Scientist: The target is the small ribosomal subunit protein bS6 from Verrucomicrobiae: MKRKYEGVYVLKMQGQEEGVEEMVGSITKELESSGAALEQIDRLGRREFANTNHAKQSHGYYVQFQFEAEPAAIENVEARLKLNDQVMLQHYRRL

The starting design is a 92-residue minibinder: GLDEEELKKYADQAGDGNLKEKKAAIEKIREILRKAKTMEARMKVAEYLYHIIQYLKESPDAEKNKDVIASLEALKDSALKDPEEAAAEEAQ

A model of the two together, with the target as the first chain:
Amino acid sequence: MKRKYEGVYVLKMQGQEEGVEEMVGSITKELESSGAALEQIDRLGRREFANTNHAKQSHGYYVQFQFEAEPAAIENVEARLKLNDQVMLQHYRRL
Amino acid sequence: GLDEEELKKYADQAGDGNLKEKKAAIEKIREILRKAKTMEARMKVAEYLYHIIQYLKESPDAEKNKDVIASLEALKDSALKDPEEAAAEEAQ
């Protein structure tokens, strides 16, 4: 049973957005390999983190995916992306 | 919504405090998270937790703080859950 989902990802950037496109591609591949059908990708852009004295990065890059997938696919994608240190945060919700 | 001044206070305490203060901060952040009802608020909590966790892991005291780090990771994972799911767990 496929459902519509939104996945929000916060990606590391080194003051440049070049590596972001490689990461968007990697997320796409993980979703598709888990059976997801991508519907939309919104590049929300660089956003300054809420101020913390302990942050090594001042900004992250936010990207939003909308896709259809089996619920079990979410668990798989999340687990795989946790191994990628360029993905700072990932959040999924059912639409 | 989210009392970000309070969140910053306890995130900083979790990073800079002694072991007792770090554990107390974790409990305060847990209470802040329980009150966070929106995805935006919960993502903000997760953002603060991410940075404190990375800071502690890279510090010379990481081994001493391993249980604190594990607790913060669990809070971050909880913050990243769907708000509807979190509300249902709280009602139990």
């Amino acid at each position: 049973m496929k459902r519509k989902y939104e996945g929000v990802y916060v990606l590391k950037m080194q003051g440049q957005e070049e590596g972001v496109e490689e990461m968007v591609g990697s997320i796409t591949k993980e979703l598709e390999s888990s059976g997801a059908a991508l519907e939309q990708i919104d590049r929300l852009g660089r956003r300054e983190f809420a101020n913390t004295n302990h942050a090594k990065q001042s900004h992250g890059y936010y990207v939003q995916f909308q896709f259809e997938a089996e619920p079990a696919a979410i668990e798989n994608v999340e687990a795989r992306l946790k191994l990628n240190d360029q993905v700072m945060l990932q959040h999924y919700r059912r639409l | 919504g989210l009392d970000e001044e309070e969140l910053k206070k306890y995130a900083d305490q979790a990073g800079d405090g002694n072991l007792k203060e770090k554990k107390a901060a974790i409990e305060k952040i847990r209470e802040i998270l329980r009150k966070a009802k929106t995805m935006e608020a919960r993502m903000k909590v997760a953002e603060y937790l991410y940075h404190i966790i990375q800071y502690l892991k890279e510090s010379p005291d990481a081994e001493k703080n391993k249980d604190v780090i594990a607790s913060l990771e669990a809070l971050k994972d909880s913050a990243l859950k769907d708000p509807e799911e979190a509300a249902a767990e709280e009602a139990q």

Where does it sit?

Colleague: On target strands carrying Tyr62, Met88, Leu89 and His91, and a target loop from Phe49 to Lys56. Binder helix 3 supplies most contacts, helped by helices 1 and 4. Every structure and outcome here comes from computation, with no assay behind it.

Scientist: How does D12N affect the predicted favourability of binding?

Colleague: It is about unchanged, so the starting design stays. This helix 1 residue still rests against target His54, while its hydrogen bond moves from target Asn53 to Asn51. The charge seems dispensable here.

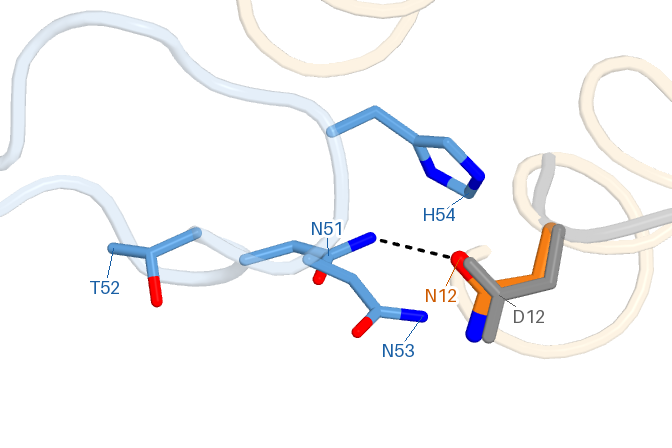
D12N beside target Asn51, Asn53 and His54, with the old side chain gray, the new one orange and target residues blue. The close-ups each come from a single predicted structure, whose polar contacts are dashed; only those that persist from model to model count as bonds in the text.

Scientist: Is binding better after A46V/Y48S/H51W, or not?

Colleague: No, it's predicted to be worse. On helix 3, Val46 keeps target Leu89 and Trp51 reaches additional residues, but little Ser48 only grazes target Ala50. Losing that cover may outweigh the gains, though the edits aren't separated.

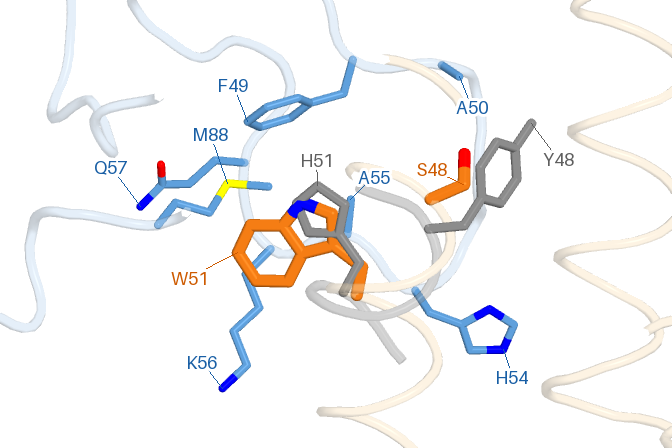
H51W and Y48S near target Phe49, Ala50, Ala55 and Met88.

Scientist: Does Y48L/Y55F outperform the running best?

Colleague: Yes, in the prediction, and both edits carry forward. Binder Leu48 lies against target Thr52 as well as Ala50, Phe55 keeps target His54, and binder Lys8 now engages the loop. A closer fit there may explain it, despite lost contacts elsewhere.

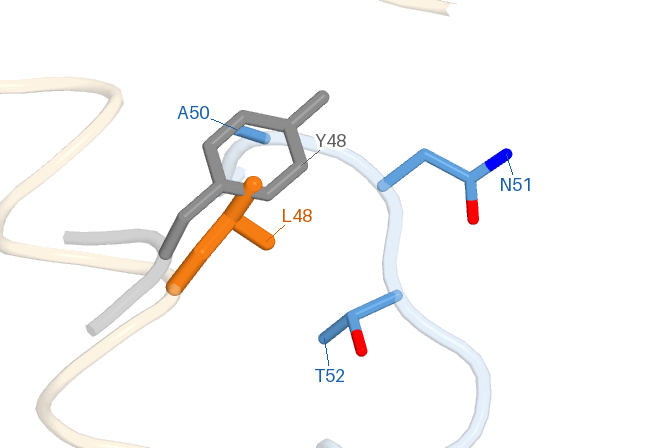
Y48L beside target Ala50, Asn51 and Thr52.

Scientist: What does D12L/K76E do to binding?

Colleague: Predicted favourability goes down. Leucine cannot replace binder Asp12's hydrogen bonds to target Thr52 and Asn53, a plausible cause. Glu76 on helix 4 still touches target Leu89, but its reversed charge could also matter.

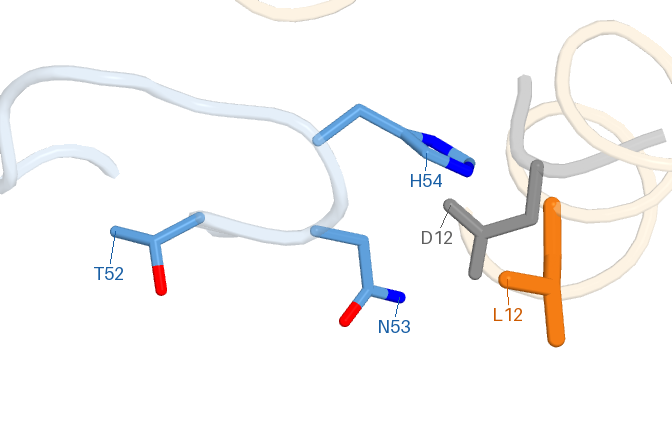
D12L beside target Thr52, Asn53 and His54.

Scientist: Is binding better after L48S/Y50Q/K81Q?

Colleague: No, it's computed to be far worse. Binder Ser48 gives up target Ala50 and Thr52, and binder Lys8 leaves the loop. The two glutamines keep their predecessors' partners. Serine at 48 again accompanies a loss, suggesting that position needs bulk.

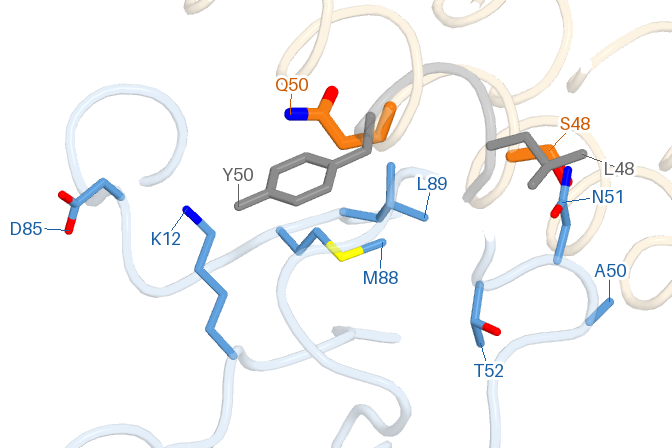
Y50Q and L48S near target Ala50, Thr52 and Met88.

Scientist: Would you say H51N outperforms the running best?

Colleague: Yes, it's predicted to, and it is kept. Binder His51 lay against target Phe49, Thr52 and Ala55. The smaller asparagine keeps Ala55 and hydrogen-bonds to the backbone of target Lys56 and Gln57. An amide can both donate and accept, which probably suits this loop.

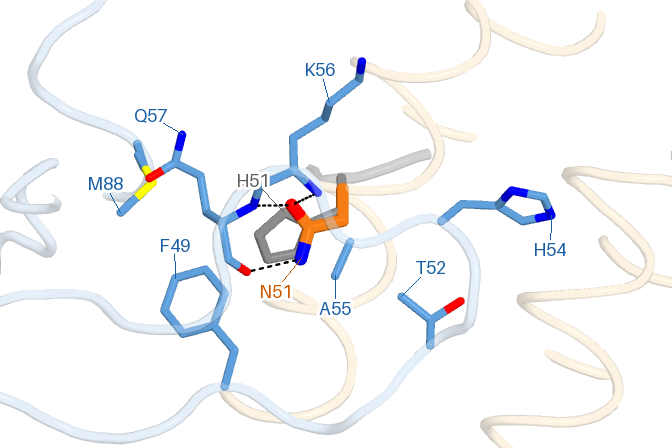
H51N among target Phe49, Ala55, Lys56 and Gln57.

Scientist: How does favourability respond to Y50E/N51H/D82Y?

Colleague: It falls steeply in the prediction. The binder has no reliable placement, so contacts can't explain why. The step undoes the previous gain and puts a charge where binder Tyr50 met the nonpolar target Met88; either might hurt.

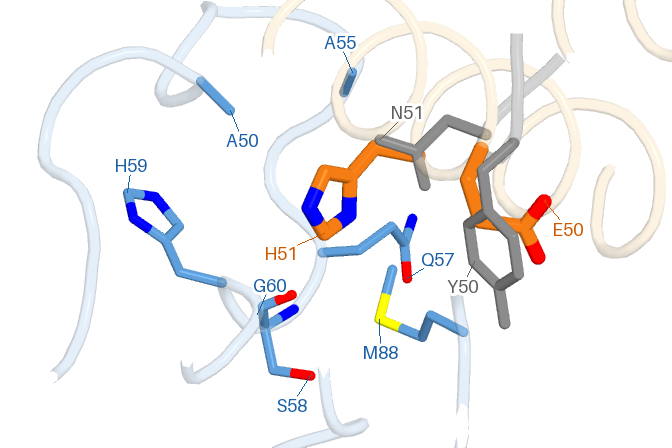
N51H and Y50E with target Ala50, Ala55, Gln57 and Met88.

Scientist: Does K8Q/E58Q/D77F improve binding, or not?

Colleague: No, modelled binding is far worse. Binder Glu58 and Asp77 lose their salt bridges to target Lys56 and Lys82, and binder Gln8 retains only target Asn51. Removing charge pairs is a likely cost, though no edit is isolated.

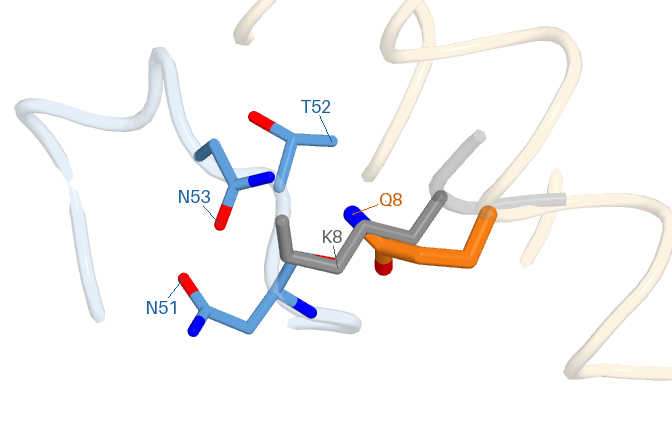
K8Q beside target Asn51, Thr52 and Asn53.

Scientist: Does K44A/E47I/N51T beat the running best?

Colleague: No, it's predicted to fall far short. Binder Ile47 still touches target Phe49 and Leu89, but cannot make glutamate's hydrogen bonds to target Tyr62 and the Ala50 backbone. Binder Thr51 also lacks asparagine's backbone bonds. Binder Lys44 had little contact, so the lost bonds seem likelier culprits.

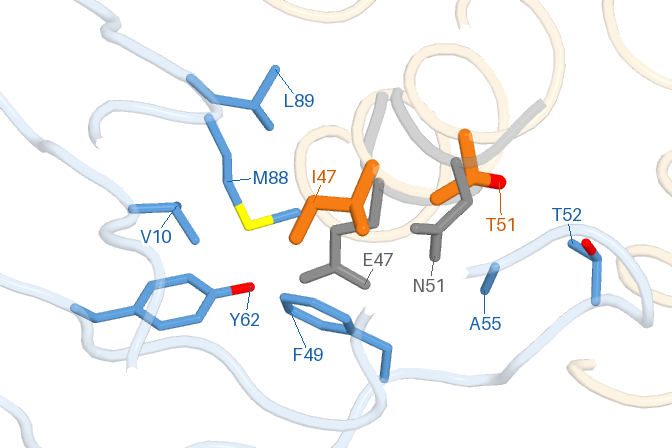
E47I and N51T near target Phe49, Ala55, Tyr62 and Leu89.

Scientist: How is binding affected by Y50H/I52H?

Colleague: Its computed favourability drops sharply. Binder His50 keeps target Met88 and adds Leu89, while binder His52 bonds to target Thr52 but leaves His54. Binder Asp12 loses loop bonds too. Perhaps histidine is too polar for these packing positions.

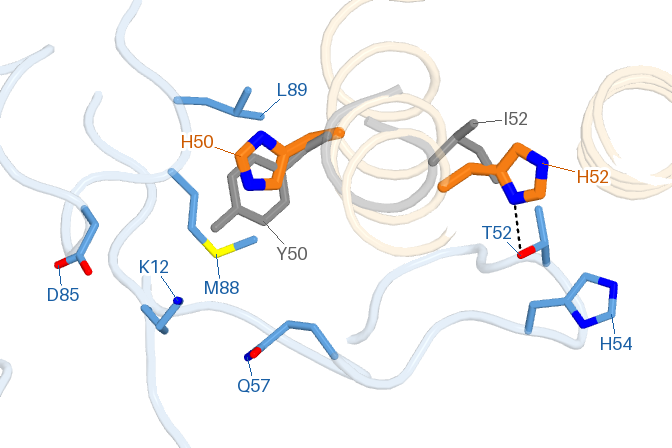
Y50H and I52H near target Thr52, His54, Met88 and Leu89.

Scientist: Is binding better after L48Y/F55Y/D82A, or not?

Colleague: Better, the prediction says, and all three carry forward. The restored tyrosines keep the same target partners, and Ala82, in a binder loop, only brushes target His91. Elsewhere, binder Asp16 gains a bond to target Asn53, and binder Met43 meets His91. Since this reverses an earlier improvement, either D82A or the presence of binder Asn51 may matter; the contacts don't settle it.

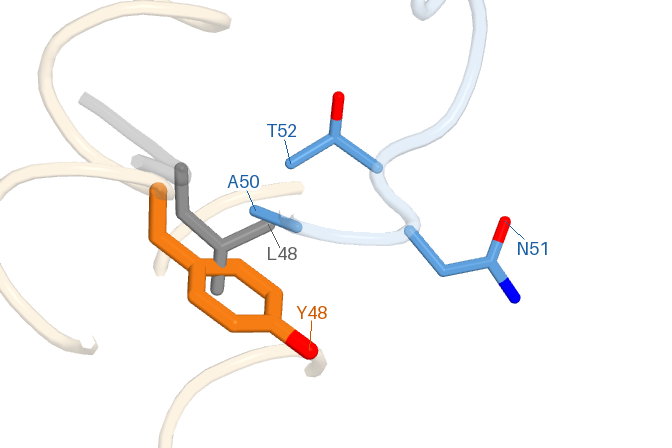
L48Y beside target Ala50, Asn51 and Thr52.

Scientist: What happens to favourability with D16Y?

Colleague: It is predicted to go far down. On helix 1, Asp16 hydrogen-bonded to target Asn53 and His54. Tyrosine lies against both and bonds to their backbone, but binder Asn51 and Ile52 lose target Thr52. The bulky ring may shift the loop, or the charge may be missed.

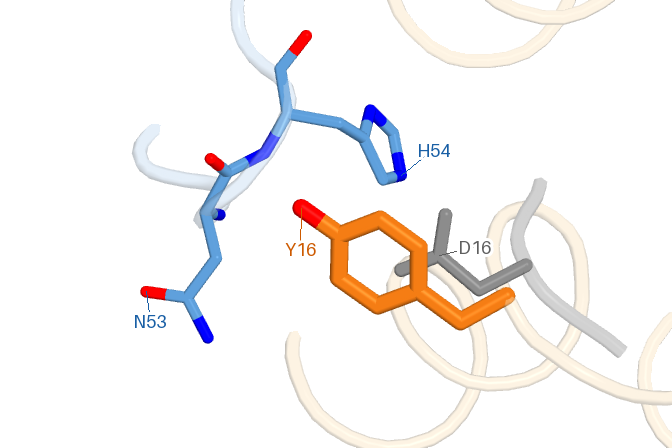
D16Y beside target Asn53 and His54.

Scientist: Is binding any better with D16L/E47D?

Colleague: No, it's expected to be far worse. Binder Leu16 touches target His54 without hydrogen bonds. Binder Asp47 keeps its bond to target Tyr62 but loses Leu89 and the Ala50 backbone bond, suggesting that reach matters as well as charge.

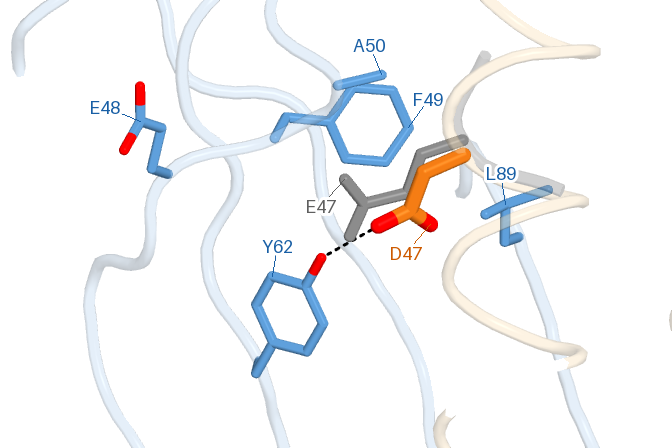
E47D among target Phe49, Ala50, Tyr62 and Leu89.

Scientist: Does A11M/K76A/K81Y outperform the running best?

Colleague: No, it underperforms by a wide predicted margin. Binder Lys76 lay against target Leu89, presumably through its long hydrocarbon stem, and alanine falls short. Binder Met11 and Tyr81 only skim the target, and binder Lys8 and Asp16 lose loop bonds.

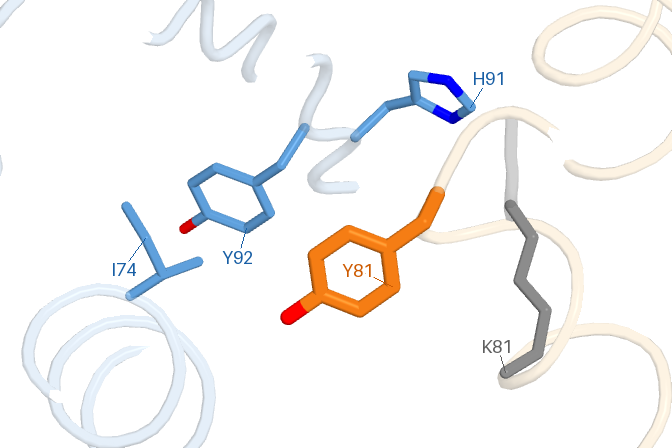
K81Y near target Ile74, His91 and Tyr92.

Scientist: How does D12R/K44Y/L80V change favourability?

Colleague: The prediction drops steeply. Binder Arg12 trades target Thr52 and Asn53 for His54. On helix 4, Val80 keeps its backbone bond to target His91 but no longer reaches Leu89. Binder Tyr44's new contact with target Ala50 apparently can't compensate.

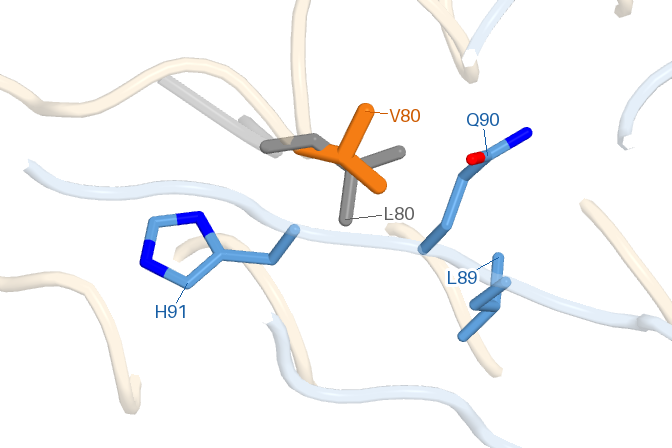
L80V beside target Leu89, Gln90 and His91.

Scientist: Is binding better after K44R/E47K, or not?

Colleague: No, it's modelled as far worse. Binder Arg44 makes no lasting contact. Binder Lys47 keeps target Phe49, Leu89 and Tyr62 but loses the Ala50 backbone bond. That backbone probably needs an acceptor, which lysine's side chain cannot supply.

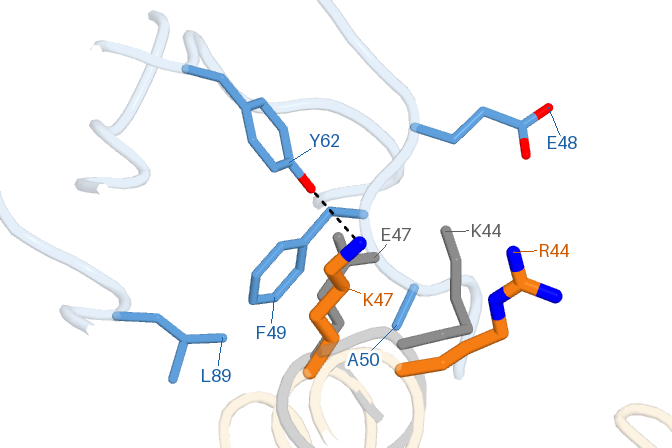
E47K and K44R near target Phe49, Ala50, Tyr62 and Leu89.

Scientist: Which design comes out best overall?

Colleague: The one left by L48Y/F55Y/D82A. It differs from the start only by H51N/D82A, yet is predicted to bind far better, with a confidently modelled interface: GLDEEELKKYADQAGDGNLKEKKAAIEKIREILRKAKTMEARMKVAEYLYNIIQYLKESPDAEKNKDVIASLEALKDSALKAPEEAAAEEAQ

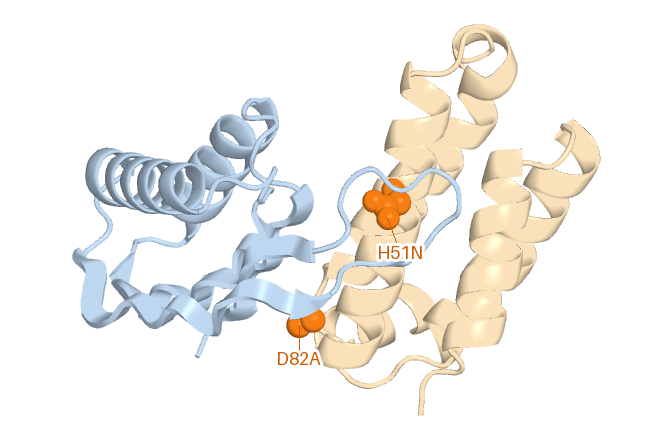
The final complex, with the target pale blue, the binder pale orange and the H51N/D82A side chains as orange spheres.

Scientist: So what does this target want from a binder?

Colleague: The predictions favour compact polar groups along the target loop: binder Asp16, aspartate or asparagine at 12, and Asn51, which in the final model bonds to target Thr52 and the Ala50 backbone. They favour binder Glu47 bridging target Tyr62 and Ala50, and Glu58 pairing with target Lys56.

For packing, they favour tyrosine or leucine at binder position 48, Ile52 and an aromatic ring at 55 against the loop, Tyr50 on target Met88, and Lys76 and Leu80 on target Leu89. Much of this is inferred from combined edits. They argue against shrinking those packing residues, altering Glu47's length or charge, and replacing the binder's small loop-binding groups with bulky or greasy ones.